# Antibody variants against a DUF6129 domain-containing protein

The target, a DUF6129 domain-containing protein from Methylococcaceae: MALTTEAIEQIRGQLETEATAAQHLAALRQAFPGLSMTRCDASDIDTETPVLETARFNLYLLDAADHCAHVTADPSRATGLILAEKAKGAVK

The starting antibody Fv: VH: QVQLVQSGAEVKKPGSSVKVSCKASGGTFTTIYTHWVRQAPGQGLEWIGRIYPKDGTTNYNQKFKGRATITADKSTSTAYMELSSLRSEDTAVYYCARRGRGHVFLLAYWGQGTLVTVSS VL: QIQLTQSPSSLSASVGDRVTITCSASSSNQFMYWYQQKPGKAPKAWIYYTSHLQSGVPSRFSGSGSGTDYTLTISSLQPEDFATYYCQQADGSIYTFGGGTKVEIK

The predicted pose of the binder on its target:
Amino acid sequence: MALTTEAIEQIRGQLETEATAAQHLAALRQAFPGLSMTRCDASDIDTETPVLETARFNLYLLDAADHCAHVTADPSRATGLILAEKAKGAVK
Amino acid sequence: QVQLVQSGAEVKKPGSSVKVSCKASGGTFTTIYTHWVRQAPGQGLEWIGRIYPKDGTTNYNQKFKGRATITADKSTSTAYMELSSLRSEDTAVYYCARRGRGHVFLLAYWGQGTLVTVSS
Amino acid sequence: QIQLTQSPSSLSASVGDRVTITCSASSSNQFMYWYQQKPGKAPKAWIYYTSHLQSGVPSRFSGSGSGTDYTLTISSLQPEDFATYYCQQADGSIYTFGGGTKVEIK
């Protein structure tokens, strides 16, 4: 399932509201039921480039349609999402 | 080329503590979590916890909070797991593991395992 | 934290059989990871992101699933596939393994 640039901005707006990482992920699962998604600590994926960043979160797009899965910057290629929570005390 | 080499087998009495080491080579140590997983004889894999060596952040399986302590020594690229108040059901092979670059949550590299036997 | 229920806990099958192992997760729409473990050896990463094979894994293996239900399938079982298979997920910073499925060759 692909995403549009408009959907990325919708996700940014959602992530800037007050909620836990788990609540955000649940909302994203309902909004985008065709995508696999998970949440992790930001240091789990710190070698990759996020498609968007907020004060508390980094969002990554996964392209798993190819033989080898990789992080992509292109929403139209996204088949999954990874929501990374920044470490406590790192949010400034 | 990442290698994880663990300390040798241990025999312990109930009520004592054990500290298992995991030395990493061939890759980044400080900015990748090191995980600990155990496996009792004939049983499945059980995740204990992890550490981010750069800043010492740890996360634990709730079952082991209060008994397991995971630490890291950046100067020797070595992670440690200490389990206190040992009981016979703590007899298991203890593994360290690390993710591969680019694969969130996949534990791609494993140590050889350390058998800890707890018996009176 | 996530609970994972694997089934069956063990199975026996003949060479050439199609084998399917299931893993049911307590939370939905997460990636699933699978490991192969042979007796006396550390686990090996086998399948990641639900459906992608680690390098060196034979193409007879496949992974699939969505929601809470995930499968590992061996299309034509071979003698070297005797092993125990574990599913795994993580939620935030907490990892969970399934109970394992032991595959025995008749």

Binder residues are marked HC (heavy chain) or LC (light chain), and unmarked residues belong to the target. Numbering is sequential along each chain. All structures were computed, and every effect on binding is a prediction from a model's assessment of the interface, not a measurement.

The site had three parts. The strand from S36 to D41 met LC loop backbones, while nearby L62 and I82 offered hydrophobic surface. An acidic stretch around D44 and D46 faced the HC, and the loop from A64 to A69 faced CDR-L2. Each mutant was made from, and compared with, the best design so far, called the baseline.

## The strand and its flanks

With LC F31→I, predicted affinity decreased sharply. The phenylalanine had lain across S36, M37, T38 and L62, and with isoleucine the model could not place the antibody reliably. A flat ring probably covers this surface better than a branched chain.

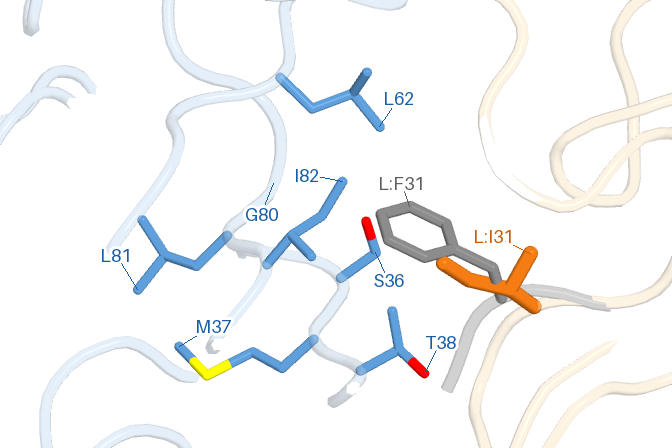
LC F31→I, with the old side chain gray, the new one orange, and target residues including S36, T38 and L62 blue. The close-ups each come from a single predicted structure, whose polar contacts are dashed; some don't hold up in repeat predictions, and the text doesn't count them.

LC N29→V/LC H52→Y was much less likely to bind, by the model. The LC N29 backbone had hydrogen-bonded to R29 and M37, and LC H52 to the backbone of A64 and D66. No dependable complex emerged, and the two effects could not be separated.

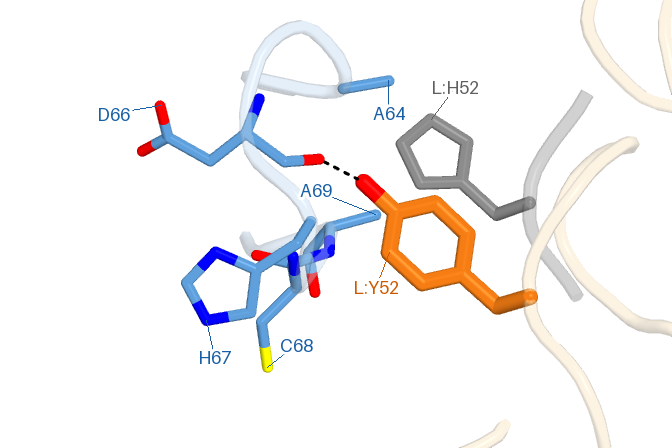
LC H52→Y beside target A64 and D66 to A69.

HC Y33→S/HC R99→K/LC H52→N greatly increased predicted affinity and became the baseline. All three positions actually gave up contacts: HC S33 lacked the hydrogen bond to D41, HC K99 lacked the salt bridge to D46, and LC N52 kept only a bond to the D66 backbone. Elsewhere, however, HC R50 reached S43, HC Y52 settled against D46, and LC S93 bonded to the D41 backbone. Smaller side chains may have let their neighbours seat better, though no single swap can take the credit.

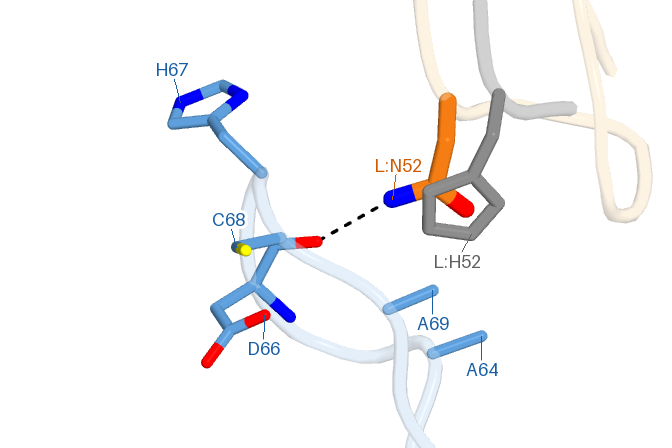
LC H52→N near target A64, D66 and A69.

## The strand face and CDR-L3

LC F31→H/LC A90→Y was predicted to be strongly deleterious. Histidine hydrogen-bonded to S36 but lost the packing against M37 and T38. Tyrosine reached C40 and D44, where alanine had only grazed T38, while HC V104 left I82 and CDR-L1 lost its backbone bonds to R29. New polar contacts apparently did not repay the disturbed fit.

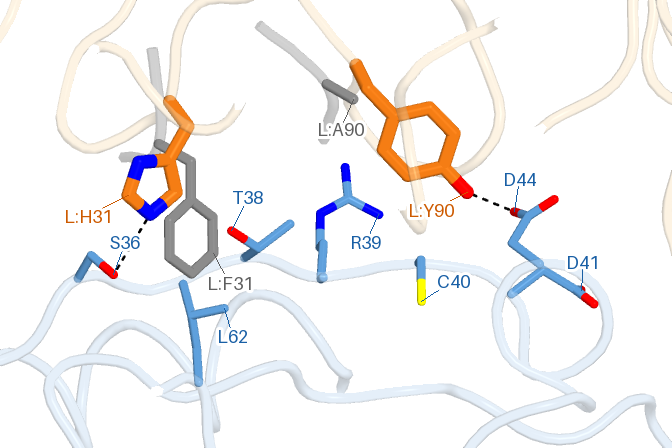
LC F31→H/LC A90→Y with target S36, T38, C40, D44 and L62.

For HC K54→R/HC F105→N/LC G92→S, predicted binding was weaker. Arginine preserved the salt bridge to D46, and serine kept the backbone bond to R39 while adding a hydrogen bond there. Asparagine, however, only brushed T38, where phenylalanine had covered T38 and C40. That lost packing is a plausible cause, although it was not tested alone.

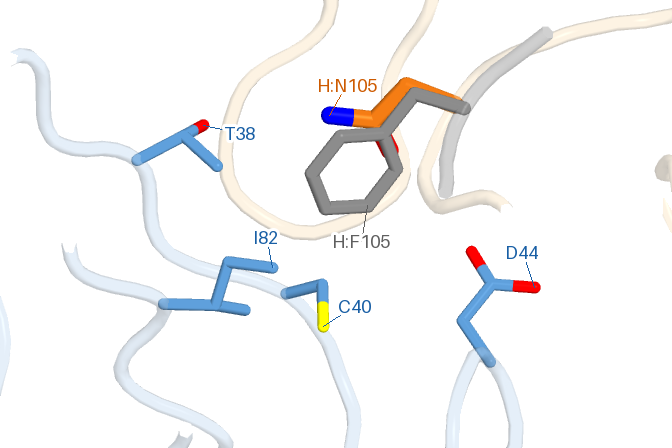
HC F105→N among target T38, C40, D44 and I82.

LC Y49→V/LC G92→K was predicted to be beneficial, and both swaps joined the baseline. Valine retained the contacts with L62 and A69, and nearby LC N52 moved its hydrogen bond from the backbone of D66 to that of A69. Lysine kept the backbone bond to R39 and lay against that residue, despite their like charges. Either change in fit could have helped.

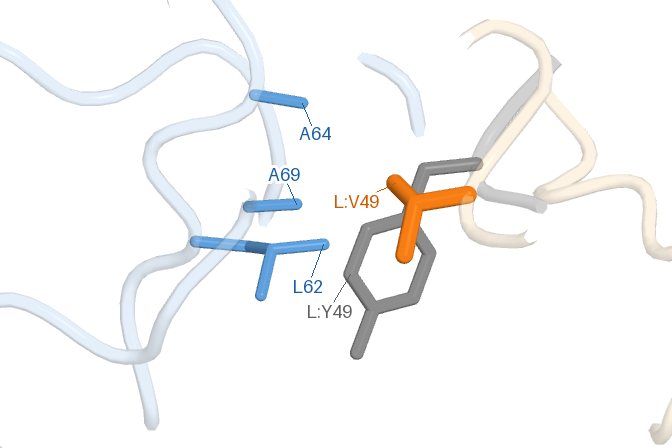
LC Y49→V next to target L62, A64 and A69.

## The acidic stretch

HC K99→R was predicted to be neutral, so lysine stayed. Arginine hydrogen-bonded to T47 and the D44 backbone, residues that lysine had hardly reached, but HC R50 lost its bond to the S43 backbone. Either long, positive side chain seemed to suit this acidic region.

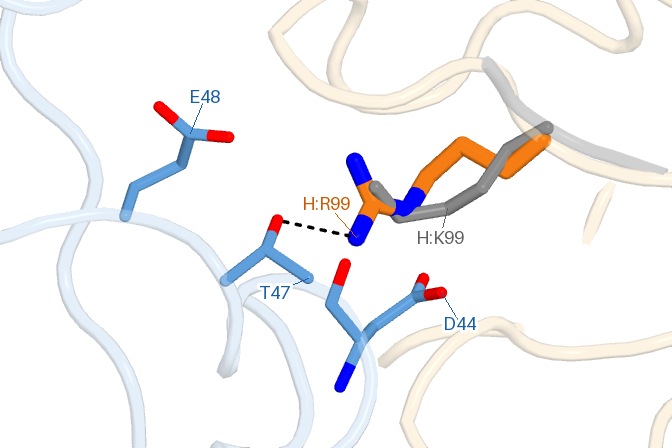
HC K99→R facing target D44, T47 and E48.

HC K99→R/HC G100→S/LC K92→G left predicted affinity about unchanged and was not kept. Arginine made the same bonds as before, and HC position 100 had no lasting target contact with either residue. Glycine lost the packing against R39 but preserved the backbone bond, suggesting that the LC K92 side chain was dispensable in this setting.

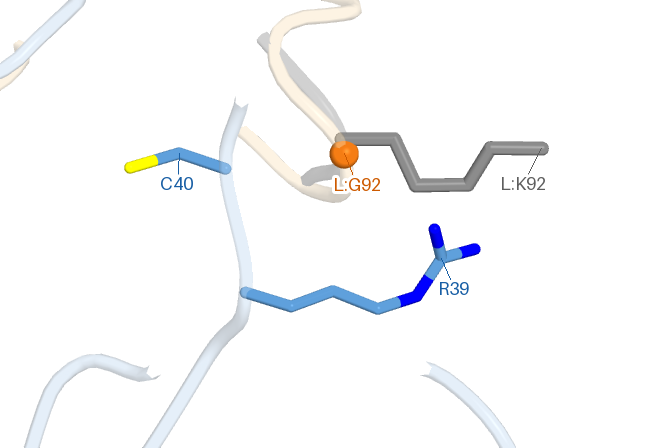
LC K92→G beside target R39 and C40.

HC R50→L/LC Q30→E/LC S93→Y made predicted binding far weaker, with no trustworthy placement on the target. LC Q30 had been peripheral, but HC R50 had formed a salt bridge with D44, and LC S93 had hydrogen-bonded to D44 and the D41 backbone. Leucine cannot pair with an acid, and tyrosine may have been too large for the serine's space.

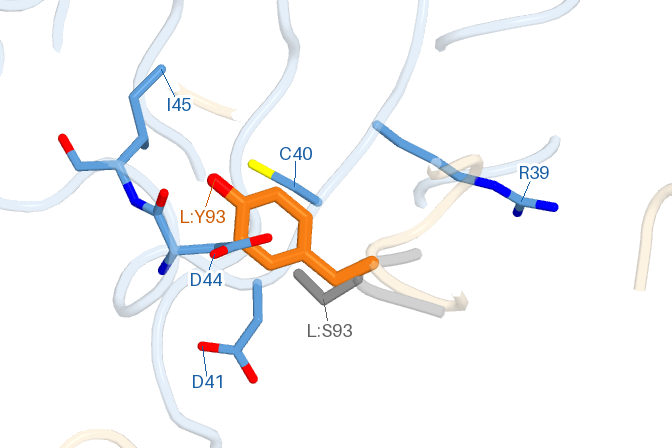
LC S93→Y, overlaid on the baseline pose, with target R39 to D41, D44 and I45.

## The hydrophobic surface around I82

HC V104→I/HC F105→I/LC S28→D was far less likely to bind, by the model, which found no convincing arrangement. HC V104 had rested on I45 and I82, and HC F105 on T38, C40, D44 and I82, whereas LC S28 had only skimmed R29. Both HC positions stayed hydrophobic, so shape may matter here, although the aspartate could also have contributed.

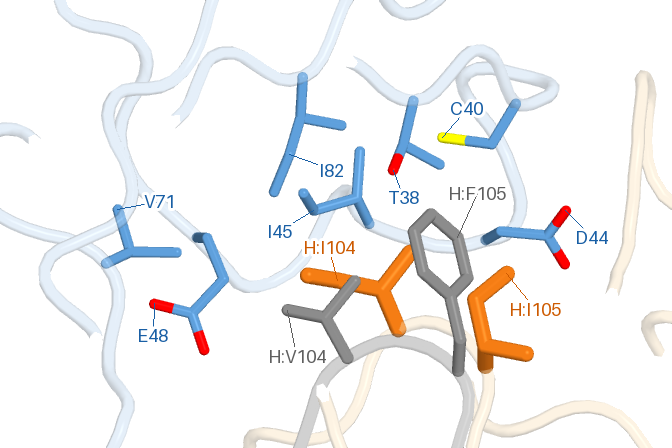
HC V104→I/HC F105→I near target T38, C40, I45 and I82.

With HC S33→Y/LC F31→I/LC K92→G, predicted affinity decreased steeply and the binding geometry became uncertain. Two swaps restored starting residues, while the other removed a ring that now also reached G80 and I82. Given its earlier result alone, LC F31→I was the likeliest cause.

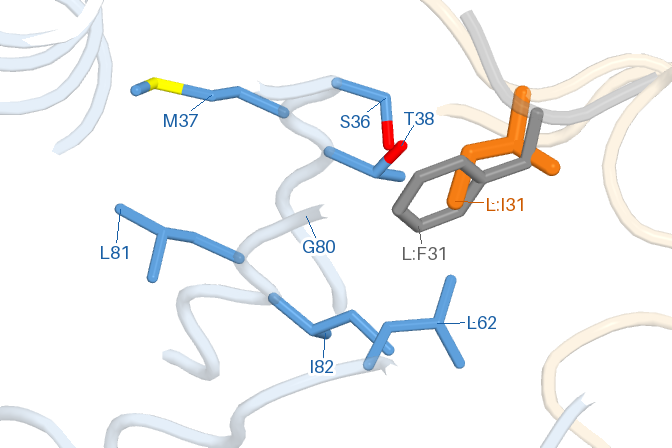
LC F31→I against target S36 to T38, L62 and G80 to I82.

HC K99→Y/HC V104→I/LC S28→D was predicted to be highly deleterious. Tyrosine hydrogen-bonded to D44 but removed a positive charge, and isoleucine touched L62 instead of I45 and I82. The LC D28 backbone bonded to R29, yet LC N29 lost its pairing with M37, and HC F105 left T38. Together, the swaps seem to have shifted the antibody on the strand.

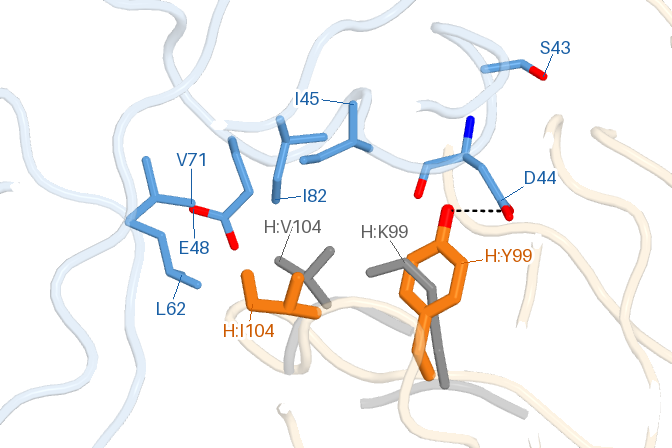
HC V104→I/HC K99→Y with target D44, I45, L62 and I82.

## CDR-H2 and CDR-L3 along R39 to D46

For HC Y52→Q/LC N29→L/LC K92→Q, predicted binding was much weaker. Both glutamines kept their predecessors' partners, S43 and D46 on the HC side and R39 on the LC side. Leucine made no stable contact, so the backbone pairing with M37 disappeared, and LC A90 and HC F105 also lost contacts with T38. A looser hold on the strand may explain the result.

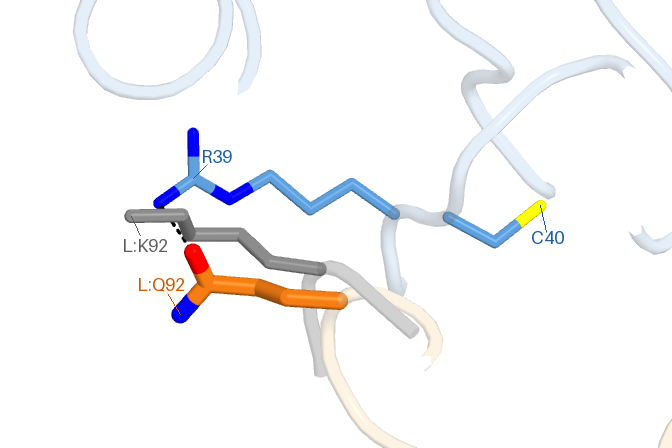
LC K92→Q alongside target R39 and C40.

HC R50→Y/HC Y52→W/LC S93→L greatly decreased predicted affinity, and the model settled on no reliable complex. The original residues had formed a polar network with D41, S43, D44 and D46. Lost charge and added bulk probably disrupted it, but their shares are unknown.

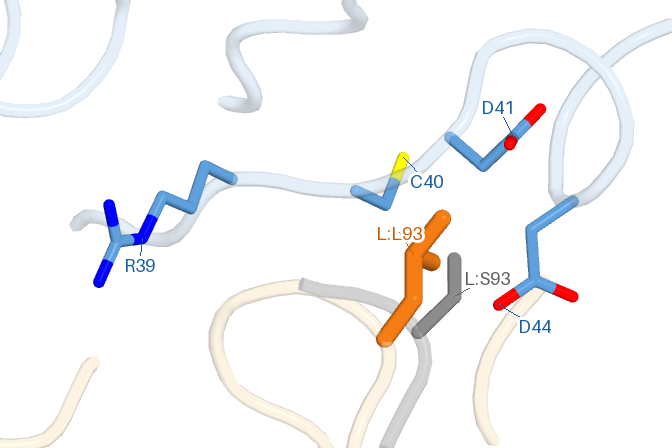
LC S93→L, superposed on the baseline pose, with target R39 to D41 and D44.

## CDR-H3 and CDR-L2

HC F105→Q/LC N52→H/LC K92→G was less likely to bind, by the model. Glutamine hydrogen-bonded to T38 but gave up C40, D44 and I82. Histidine regained its starting contacts with the target loop, and glycine kept the R39 backbone bond. The result again fitted a preference for phenylalanine at HC position 105, without isolating it.

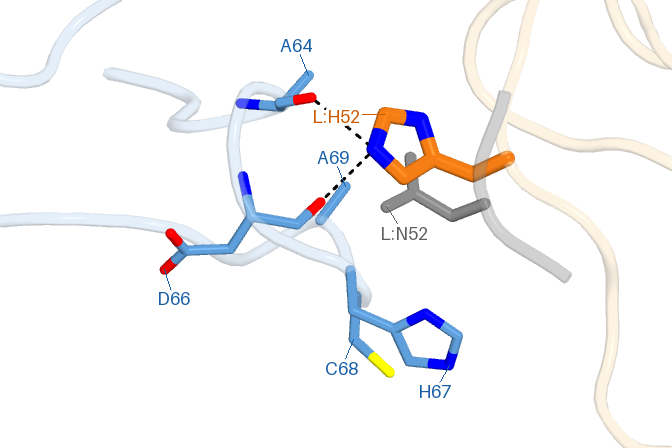
LC N52→H at target A64 and D66 to A69.

HC K99→S was predicted to be severely deleterious. Lysine had only grazed D44 and T47, and serine made no steady contact. HC R50 lost its bond to the S43 backbone, but that also happened in the neutral mutants, so contacts explain little. Since arginine was tolerated and the tyrosine-containing mutant fared poorly, longer-range attraction to the acidic stretch may be what mattered.

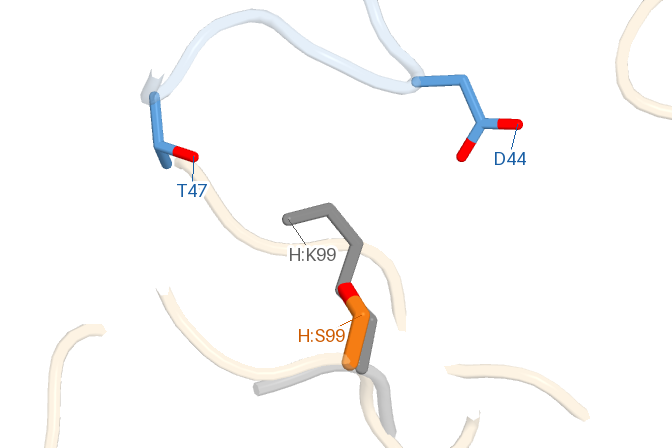
HC K99→S opposite target D44 and T47.

With LC N52→S, predicted binding was stronger, and the swap was kept. Asparagine had engaged only A69, whereas serine hydrogen-bonded to the backbone of H67, C68 and A69 and nestled against H67 and C68. The LC S51 backbone also reached H67. The short hydroxyl side chain probably let the two loops approach more closely.

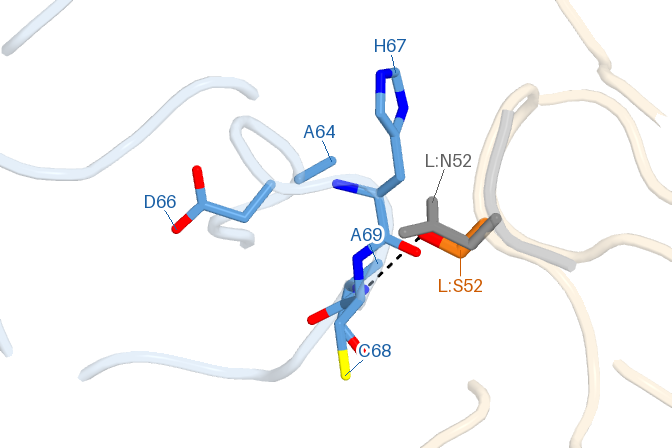
LC N52→S with target H67, C68 and A69.

## The whole interface

That mutant was the best overall, with predicted binding far stronger than at the start. It carried HC Y33→S/HC R99→K/LC Y49→V/LC H52→S/LC G92→K.

Its sequence: VH: QVQLVQSGAEVKKPGSSVKVSCKASGGTFTTISTHWVRQAPGQGLEWIGRIYPKDGTTNYNQKFKGRATITADKSTSTAYMELSSLRSEDTAVYYCARKGRGHVFLLAYWGQGTLVTVSS VL: QIQLTQSPSSLSASVGDRVTITCSASSSNQFMYWYQQKPGKAPKAWIYVTSSLQSGVPSRFSGSGSGTDYTLTISSLQPEDFATYYCQQADKSIYTFGGGTKVEIK

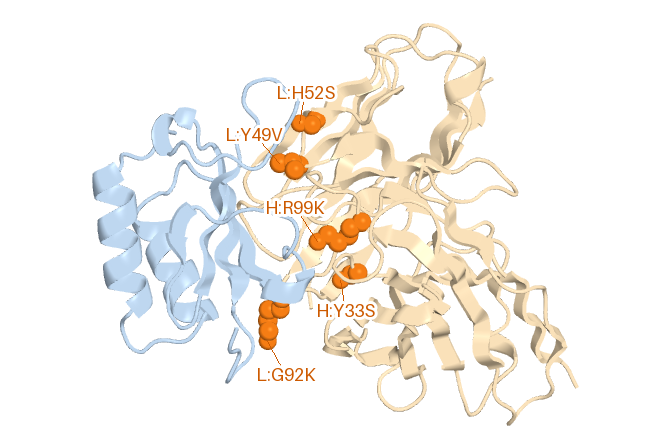
The final complex, with the target pale blue, the binder pale orange and side chains that differ from the start as orange spheres.

On the strand face, the predictions favored phenylalanine at LC 31 and HC 105, with HC V104 against I45 and I82. Only LC F31 among these was tested alone. They also favored keeping the backbone bonds from LC N29 to M37 and from LC position 92 to R39, where the side chain seemed less important.

At the acidic stretch, they favored lysine or arginine at HC 99 and, on the evidence of combined swaps, retaining HC R50, HC Y52 and the small, polar LC S93. Against the H67 to A69 loop, they favored serine at LC 52. Smaller residues at HC 33 and LC 49 accompanied predicted gains, but only alongside other swaps.

The changes to avoid, by these predictions, were replacing either phenylalanine, removing positive charge near D44, and putting bulky residues at LC 90 or LC 93. Extra hydrogen bonds did not make up for a disturbed fit along the strand.